Stepwise edits to a nanobody against a plant SUMO protein

The target is a small ubiquitin-related modifier (SUMO) from Thalictroideae, a protein that cells attach to other proteins to change their behaviour. The binder is a nanobody, a single antibody domain that usually reaches its target through three loops, CDR1, CDR2 and CDR3. Residues are numbered sequentially along each chain as shown.

Target sequence: MSEAADDDHIKLKIKDQNGKEMFFRIKRTTELGKVIKTYCDRQAMDPKIVRFFCDGQRIRGSETPAELDMDDDVEIDAMIHQTGG

Starting binder sequence: QVQLQESGGGLVQAGGSLRLSCAASGHTPTIGSYGWFRQAPGKEREFVGAIELLVGIDSYADSVKDRFTISRDNAKNTVYLEMNNLKPEDTAVYYCAAQDPGNRGFGSPDHMTYWGQGTQVTVSS

Predicted starting complex, target first:
């Protein structure tokens, strides 16, 4: 059977600084900020102290997988930072 | 105010498949997300996967990626955990959990608002 219905979704991974990975399935039109918020909520993280990177480029949240031409199984790094602290 | 009832657990051979159901009743419009957790004897309860109802995003622990899938039937207020390629290490009591919209700190069992009673899954080698 064809998998044509999966063309509008991708799988992505968010990996923290300890190497722990969490996997998400999202539409290619979903704003990455929603994925980031879901990740932070699941990890009990304050989104103000964590930044997210794909291939060294910071993800700000308004981007979508479609806009960034992301392929399936893309990796996003979550890095804790401190501002003013 | 919300009751969760798991079903579908049982004994299955390694490599087999099983589908768990979590039926919600009561004030279900207040549910923002569902989660699946499991607890093996002598181990802590661990996250398996979750679905955020508003944004439609599902997530999974590394140990079950590509093997487990969460789906839902909104008309029945039911969430499913489809488990494929089961391994003896998947043996555990599986719990459905739910959380209100807007609650924070949702990556652990301590922050879920409602819990089911659990259903046993046993995978024999």
């Amino acid at each position: 059977m064809s998998e044509a219905a999966d063309d509008d979704h991708i799988k992505l991974k968010i990996k923290d600084q300890n190497g722990k990975e969490m996997f998400f399935r999202i539409k290619r039109t979903t704003e990455l900020g929603k994925v980031i918020k879901t990740y932070c909520d699941r990890q009990a993280m304050d989104p103000k102290i964590v930044r997210f990177f794909c291939d060294g480029q910071r993800i700000r949240g308004s981007e979508t997988p479609a806009e960034l031409d992301m392929d399936d199984d893309v990796e996003i790094d979550a890095m804790i930072h401190q501002t003013g602290g | 105010q919300v009751q969760l009832q798991e079903s579908g657990g049982g004994l299955v051979q390694a490599g087999g498949s099983l589908r768990l159901s979590c039926a919600a009743s009561g004030h279900t419009p207040t549910i923002g997300s569902y989660g699946w957790f499991r607890q093996a004897p002598g181990k802590e309860r661990e996250f398996v996967g979750a679905i955020e109802l508003l944004v439609g995003i599902d997530s999974y622990a590394d140990s079950v990626k590509d093997r487990f899938t969460i789906s839902r039937d909104n008309a029945k207020n039911t969430v499913y955990l489809e488990m494929n390629n089961l391994k003896p290490e998947d043996t555990a009591v599986y719990y459905c959990a739910a959380q209100d919209p807007g609650n924070r700190g949702f990556g652990s069992p301590d922050h879920m608002t409602y819990w089911g009673q659990g259903t046993q899954v046993t995978v024999s080698s």

All structures and outcomes here are computed; nothing has been measured. The starting design has no pose the model is sure of, so its contacts can't be described reliably. Each step below edits the current lead, and an edit is kept only if the calculation prefers it.

Step 1 makes the edit S108G in the binder's CDR3. It is favored by the calculation and becomes the current lead. The starting pose is uncertain, so what S108 did is unknown. In the new model, G108 only grazes the target's R42. Glycine has no side chain to offer, and so slight a contact doesn't explain the gain.

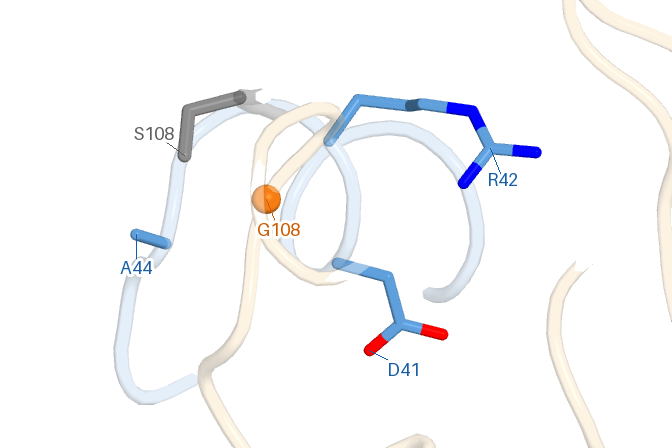
Close-up of S108G, with the old side chain in gray, the new one in orange and target residues D41, R42 and A44 in blue. These views use one predicted model apiece and draw its polar contacts as dashes; the description keeps to bonds found in a majority of the models.

Step 2 pairs two edits in CDR2, E52T and D58N. Together they are predicted to be severely damaging, and the lead stays as it was. In the lead, E52 rests against the target's T38 and forms a salt bridge with its R42, while D58 lies against R25 and pairs with it backbone to backbone. With both edits in place, the model loses its confident pose. Each edit swaps an acid for a neutral side chain beside a target arginine, which probably hurts, but the pair can't show which loss matters more.

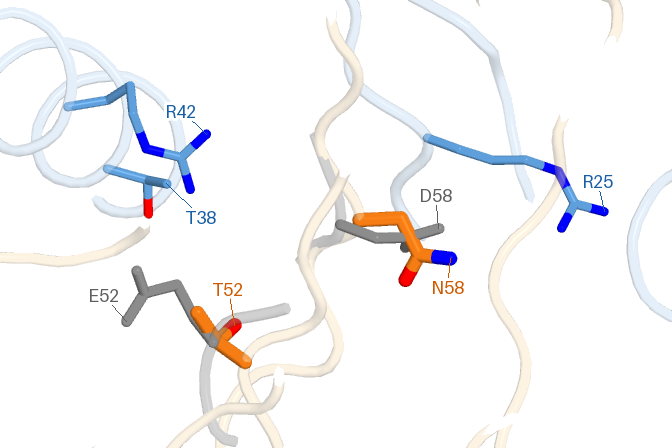
Close-up of E52T and D58N, with target residues R25, T38 and R42.

Step 3 returns to position 58 with D58E. Predicted affinity increases by a large margin, and E58 joins the lead. The backbone pairing and the packing against the target's R25 both remain, and the glutamate adds a salt bridge to that arginine. The likely reason is reach: glutamate carries the same charge as aspartate on a longer side chain. Elsewhere, the binder's F106 gives up its contact with the target's M45, a loss the design evidently absorbs.

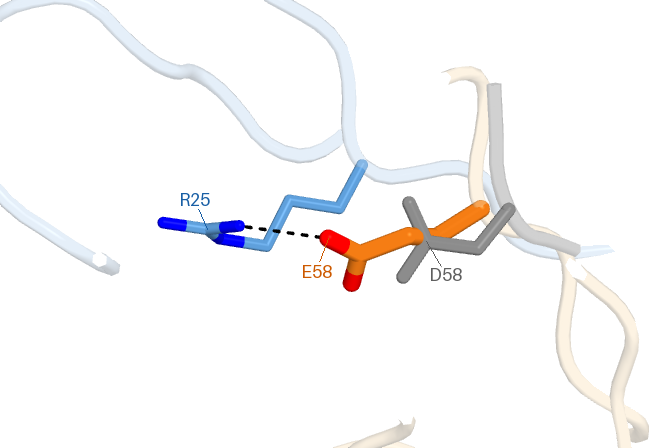
Close-up of D58E, with target residue R25.

Step 4 places a large aromatic in CDR3 with G107Y. This is strongly disfavored, so G107 stays. The glycine touches the target's D41 only lightly, whereas the tyrosine lies against T38 and R42. Around it, the binder's F106 moves onto A44 and E52 loses its packing on T38. The new side chain makes more contact than the old one, so the contacts at this position don't explain the drop.

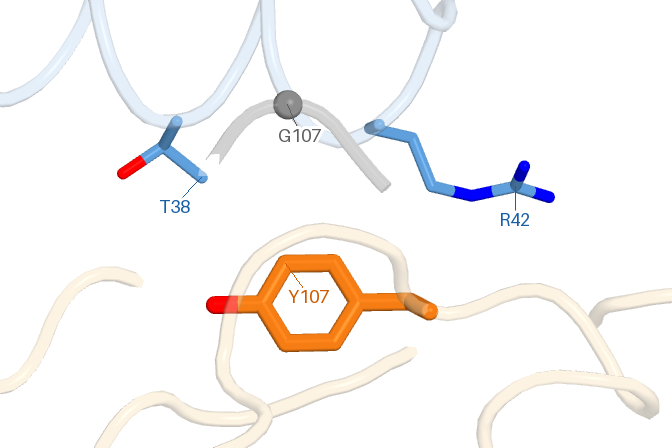
Close-up of G107Y, with target residues T38 and R42.

Step 5 combines E58D and S59N, neighbors in CDR2. The pair is predicted to weaken binding greatly and is not kept. E58 holds the target's R25 by charge, packing and backbone pairing, and S59 sits against M22 and F24; after the edits, no confident pose remains. E58D alone would simply undo step 3, so a large loss is expected from that edit by itself. What S59N adds to the damage is unclear.

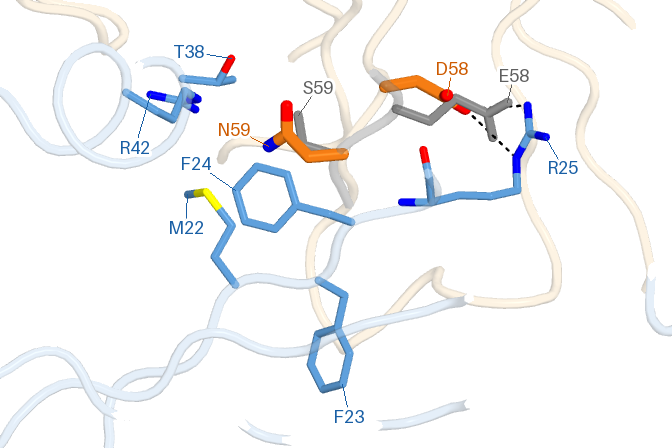
Close-up of E58D and S59N, with target residues M22, F23, F24, R25, T38 and R42.

Step 6 tries G56D, also in CDR2. The calculation sees it as harmless, with about the same predicted binding, and the lead keeps G56. The glycine brushes the target's R25; the aspartate lightly meets H9, R25 and K27. An acid near basic residues is sensible chemistry, but here the contacts stay slight and no salt bridge forms, which may be why little changes.

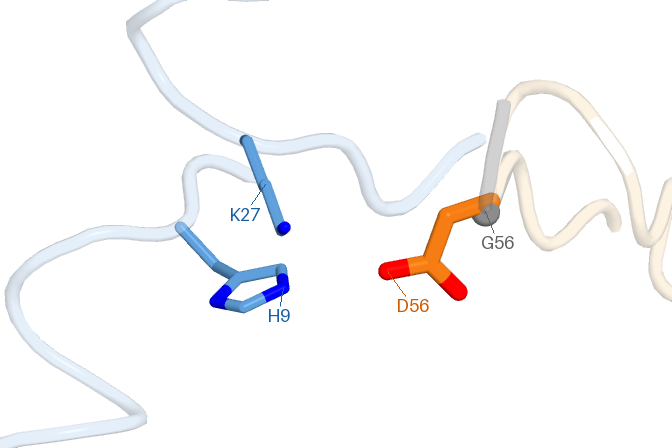
Close-up of G56D, with target residues H9 and K27.

Step 7 reverses a charge in CDR3 with D110K. Predicted affinity decreases, and D110 is retained. In the lead, D110 lightly touches the target's D41, an acid near an acid. A lysine might be expected to suit that neighbor better, yet K110 makes no steady contact with the target at all. The contacts don't account for the loss.

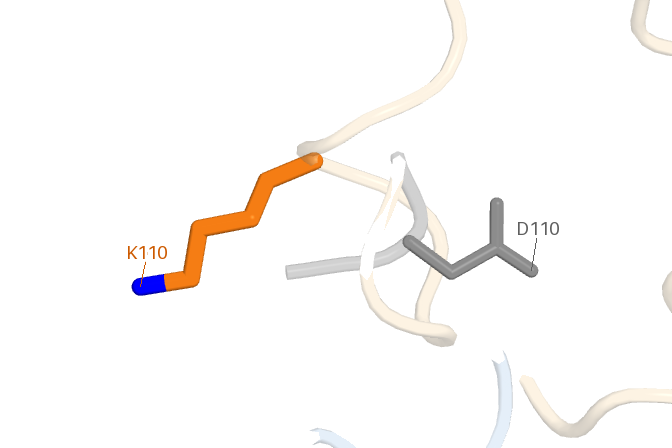
Close-up of D110K, where no target residue is close enough to be drawn.

Step 8 brings together S59E in CDR2 and Q99R in CDR3. The pair is predicted to be advantageous, and both edits enter the lead. E59 keeps the packing of S59 on the target's M22 and F24, and adds both packing and a salt bridge to R42. Neither Q99 nor R99 touches the target steadily. The whole pose also shifts: the binder's F47 leaves R42, E52 leaves T38 and I57 leaves T30. The new acid-to-arginine contact is a plausible contributor, but the gain belongs to the pair.

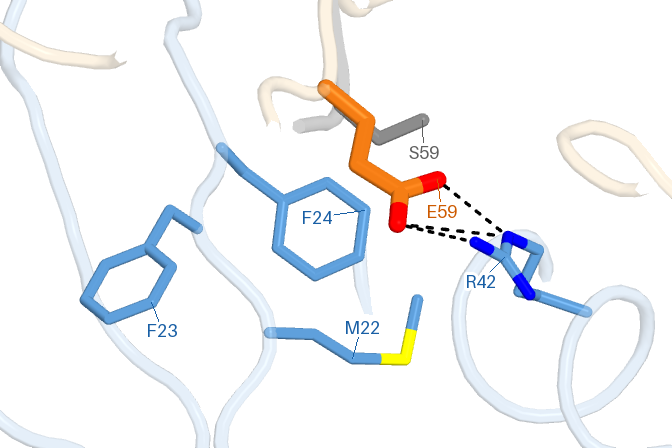
Close-up of S59E, with target residues M22, F23, F24 and R42.

Step 9 makes three edits at once: S33D in CDR1, with L54S and G56D in CDR2. The combination is predicted to strengthen binding and is carried forward whole. D56 now forms a salt bridge with the target's K27, which it did not do in step 6. Positions 33 and 54 have no steady target contact before or after. Nearby, E52 gains a hydrogen bond to T38, and I57 packs on T30 again. Opposite charges at D56 and K27 may help, though the three edits are not separated.

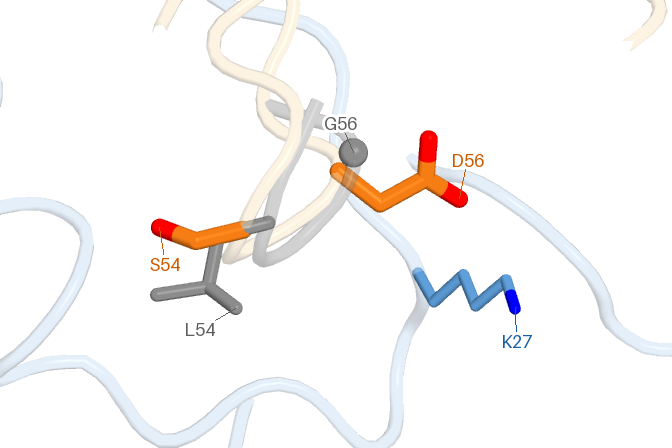
Close-up of G56D and L54S, with target residue K27.

Step 10 takes the acid back out of position 59 with E59S. It is disfavored by the calculation, and E59 stays. The serine still packs on the target's M22 and F24 but loses both the packing and the salt bridge to R42. The binder's D33 picks up a salt bridge with R42, F47 reaches M22, and R99 comes close to R42 with like charge. Meanwhile D56 loses K27 and Y60 loses R25. With the edit made alone, the result suggests that the charge at E59 is worth having.

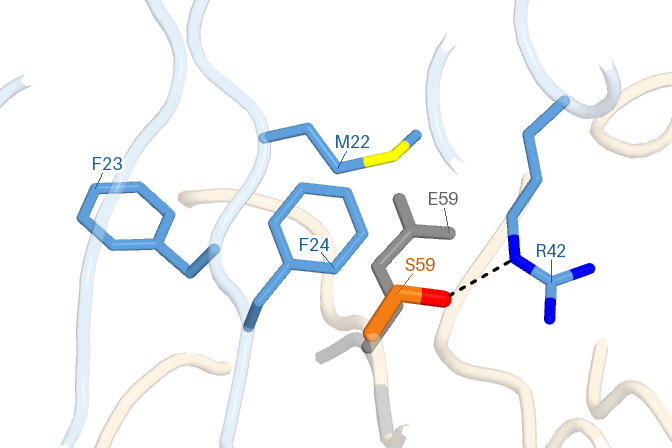
Close-up of E59S, with target residues M22, F23, F24 and R42.

Step 11 keeps the charge but shortens the side chain with E59D. This too is predicted to be harmful, and the glutamate remains. D59 holds its salt bridge with the target's R42 and its packing on M22 and F24, but no longer packs on R42. Y60 also loses its packing on R25, while R99 gains a salt bridge with D41. Aspartate's shorter reach is a likely reason: the charge is still there, but the side chain covers less.

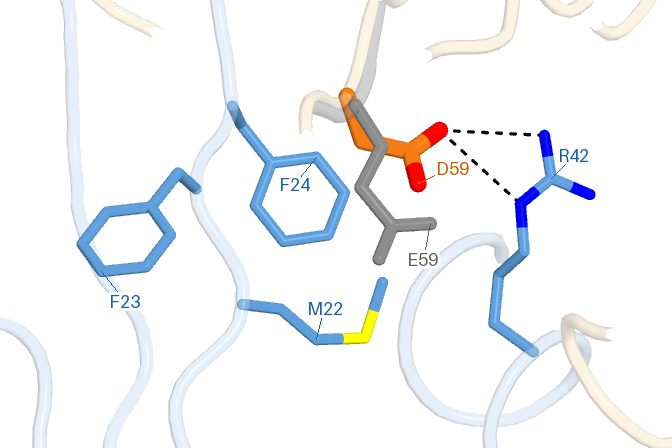
Close-up of E59D, with target residues M22, F23, F24 and R42.

Step 12 repeats G107Y, now in a changed lead. This time it is predicted to be helpful, and Y107 is kept. The glycine barely meets the target's R42; the tyrosine packs on it and forms a hydrogen bond to it. D33 and E52 now both form salt bridges with R42, and R99 sits near it with like charge. In exchange, E52 loses its hydrogen bond to T38, I57 its packing on T30 and E59 its packing on M22. Tyrosine can offer both an aromatic face and a polar group, which fits an arginine. Since the same edit failed in step 4, its value appears to depend on the surrounding edits and pose.

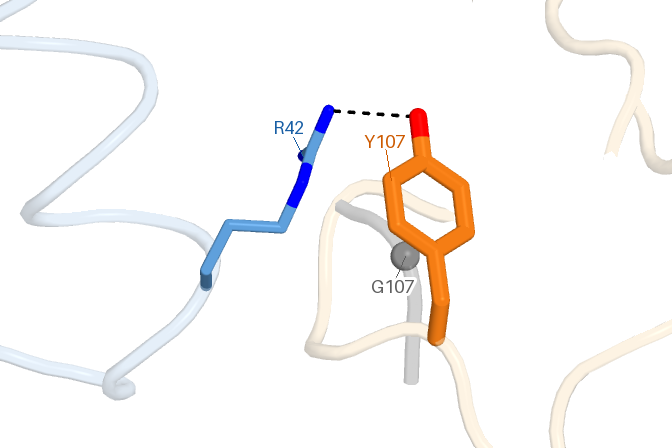
Close-up of G107Y in the later lead, with target residue R42.

Step 13 replaces a greasy CDR2 residue with a small polar one, I57S. Binding is predicted to weaken drastically, and I57 stays. The isoleucine packs on the target's F24, I26, K34 and V35; with serine there, the confident pose disappears. The probable cause is the loss of hydrophobic bulk against a largely hydrophobic patch.

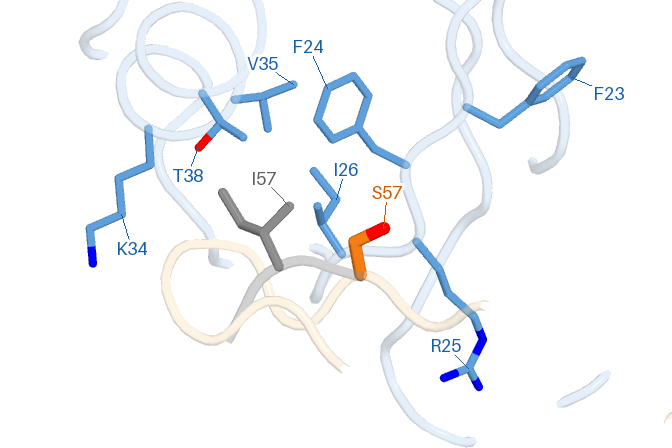
Close-up of I57S, with target residues F23, F24, R25, I26, K34, V35 and T38.

Step 14 flips a charge in CDR2 with E52K. It is predicted to be tolerated, with almost no net change, and E52 remains in the lead. The salt bridge to the target's R42 is gone, and the lysine only skims T38 and R42. F106 also loses its backbone pairing with R42. Facing an arginine with a lysine looks unfavorable, but D33 and E59 still engage R42, which may cushion the change.

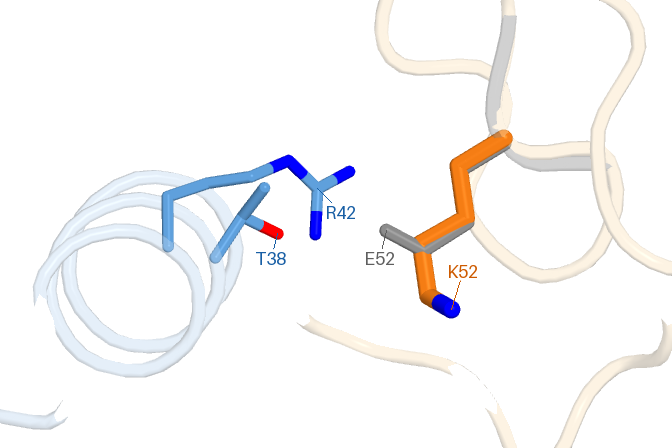
Close-up of E52K, with target residues T38 and R42.

Step 15 tests a hydrophobic side chain at position 59 with E59L. Predicted affinity decreases, and the lead is unchanged. Leucine still packs on the target's F24 but can't form the salt bridge to R42. E52 gains packing on T38 and N103 a backbone hydrogen bond to R42, while R104 loses its hold on both D41 and R42. Lost charge is the simplest explanation, in line with the serine result.

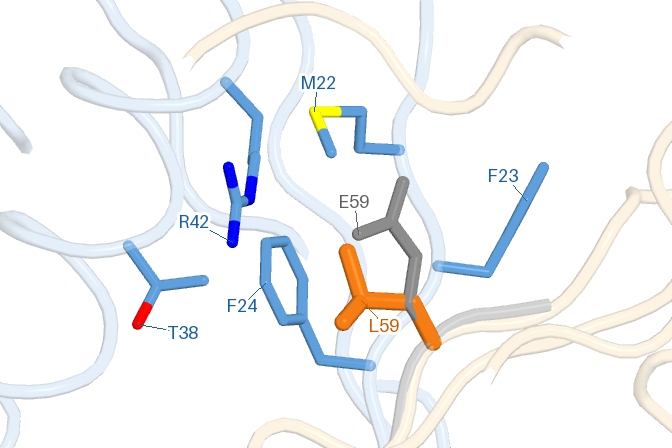
Close-up of E59L, with target residues M22, F23, F24, T38 and R42.

Step 16 removes a positive charge from CDR3 with R99Q. The edit is predicted to be severely damaging, so R99 stays. That is surprising from its own contacts, because R99 merely sits near the target's R42, like charge to like charge, and Q99 touches nothing steadily. Around it, however, D33 and E52 lose their salt bridges with R42, and R104 loses its packing on D41. E52 gains a hydrogen bond to T38. Why position 99 affects these contacts is not visible in the interface.

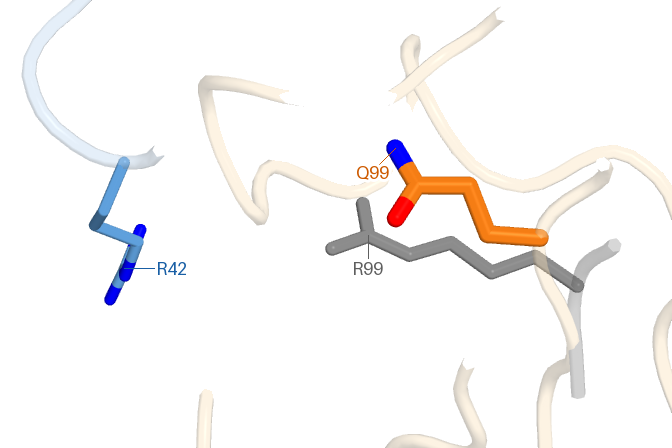
Close-up of R99Q, with target residue R42.

Step 17 keeps the positive charge at that position with R99K. It is strongly disfavored as well, and R99 is retained. K99 makes no steady contact with the target. F106 loses its backbone pairing with R42, while E52 gains a hydrogen bond to T38 and E59 regains packing on M22. Positive charge alone evidently doesn't replace the arginine, and the contacts don't say why.

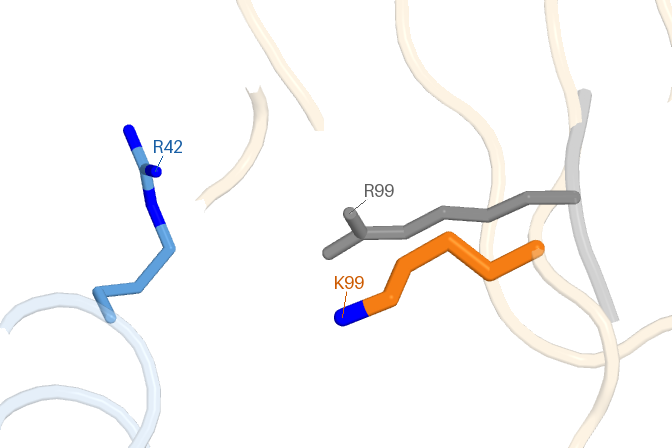
Close-up of R99K, with target residue R42.

The overall best is therefore the lead from step 12, which carries S33D, L54S, G56D, D58E, S59E, Q99R, G107Y and S108G. It is predicted to bind far better than the starting design, and its modelled pose is confident.

Final binder sequence: QVQLQESGGGLVQAGGSLRLSCAASGHTPTIGDYGWFRQAPGKEREFVGAIELSVDIEEYADSVKDRFTISRDNAKNTVYLEMNNLKPEDTAVYYCAARDPGNRGFYGPDHMTYWGQGTQVTVSS

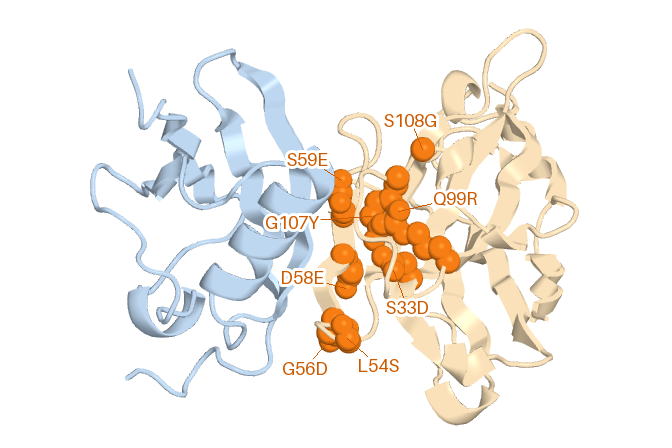
The whole final complex, with the target in pale blue, the binder in pale orange and the side chains that differ from the start as orange spheres.

What this target wants, as far as the predictions go, is acid around its basic residues and a hydrophobic anchor between them. The target's R42 is the busiest point, met by the binder's D33, E52, E59 and Y107. At position 59 the predictions favor glutamate: serine, aspartate and leucine each do worse in its place, so both charge and length seem to count. E52 looks more replaceable, since lysine is tolerated there in the final design, although its loss together with D58 came with a collapse of the pose.

At R25, position 58 favors glutamate over the shorter aspartate. At K27, D56 supplies a matching charge, but it was neutral alone in an earlier pose and helped only in company, so its own worth is uncertain. I57 should stay hydrophobic, to cover the target's F24, I26, K34 and V35.

In CDR3, tyrosine at 107 suits R42 only in the later setting, so a side chain that fails once may merit another trial after the pose changes. R99 is best left as arginine; glutamine and lysine both cost a great deal, for reasons the contacts don't reveal. D110 also appears better kept than turned into lysine. The main things to avoid are stripping acids from positions 58 and 59, putting a small polar residue at 57, and judging an edit by its own contacts alone.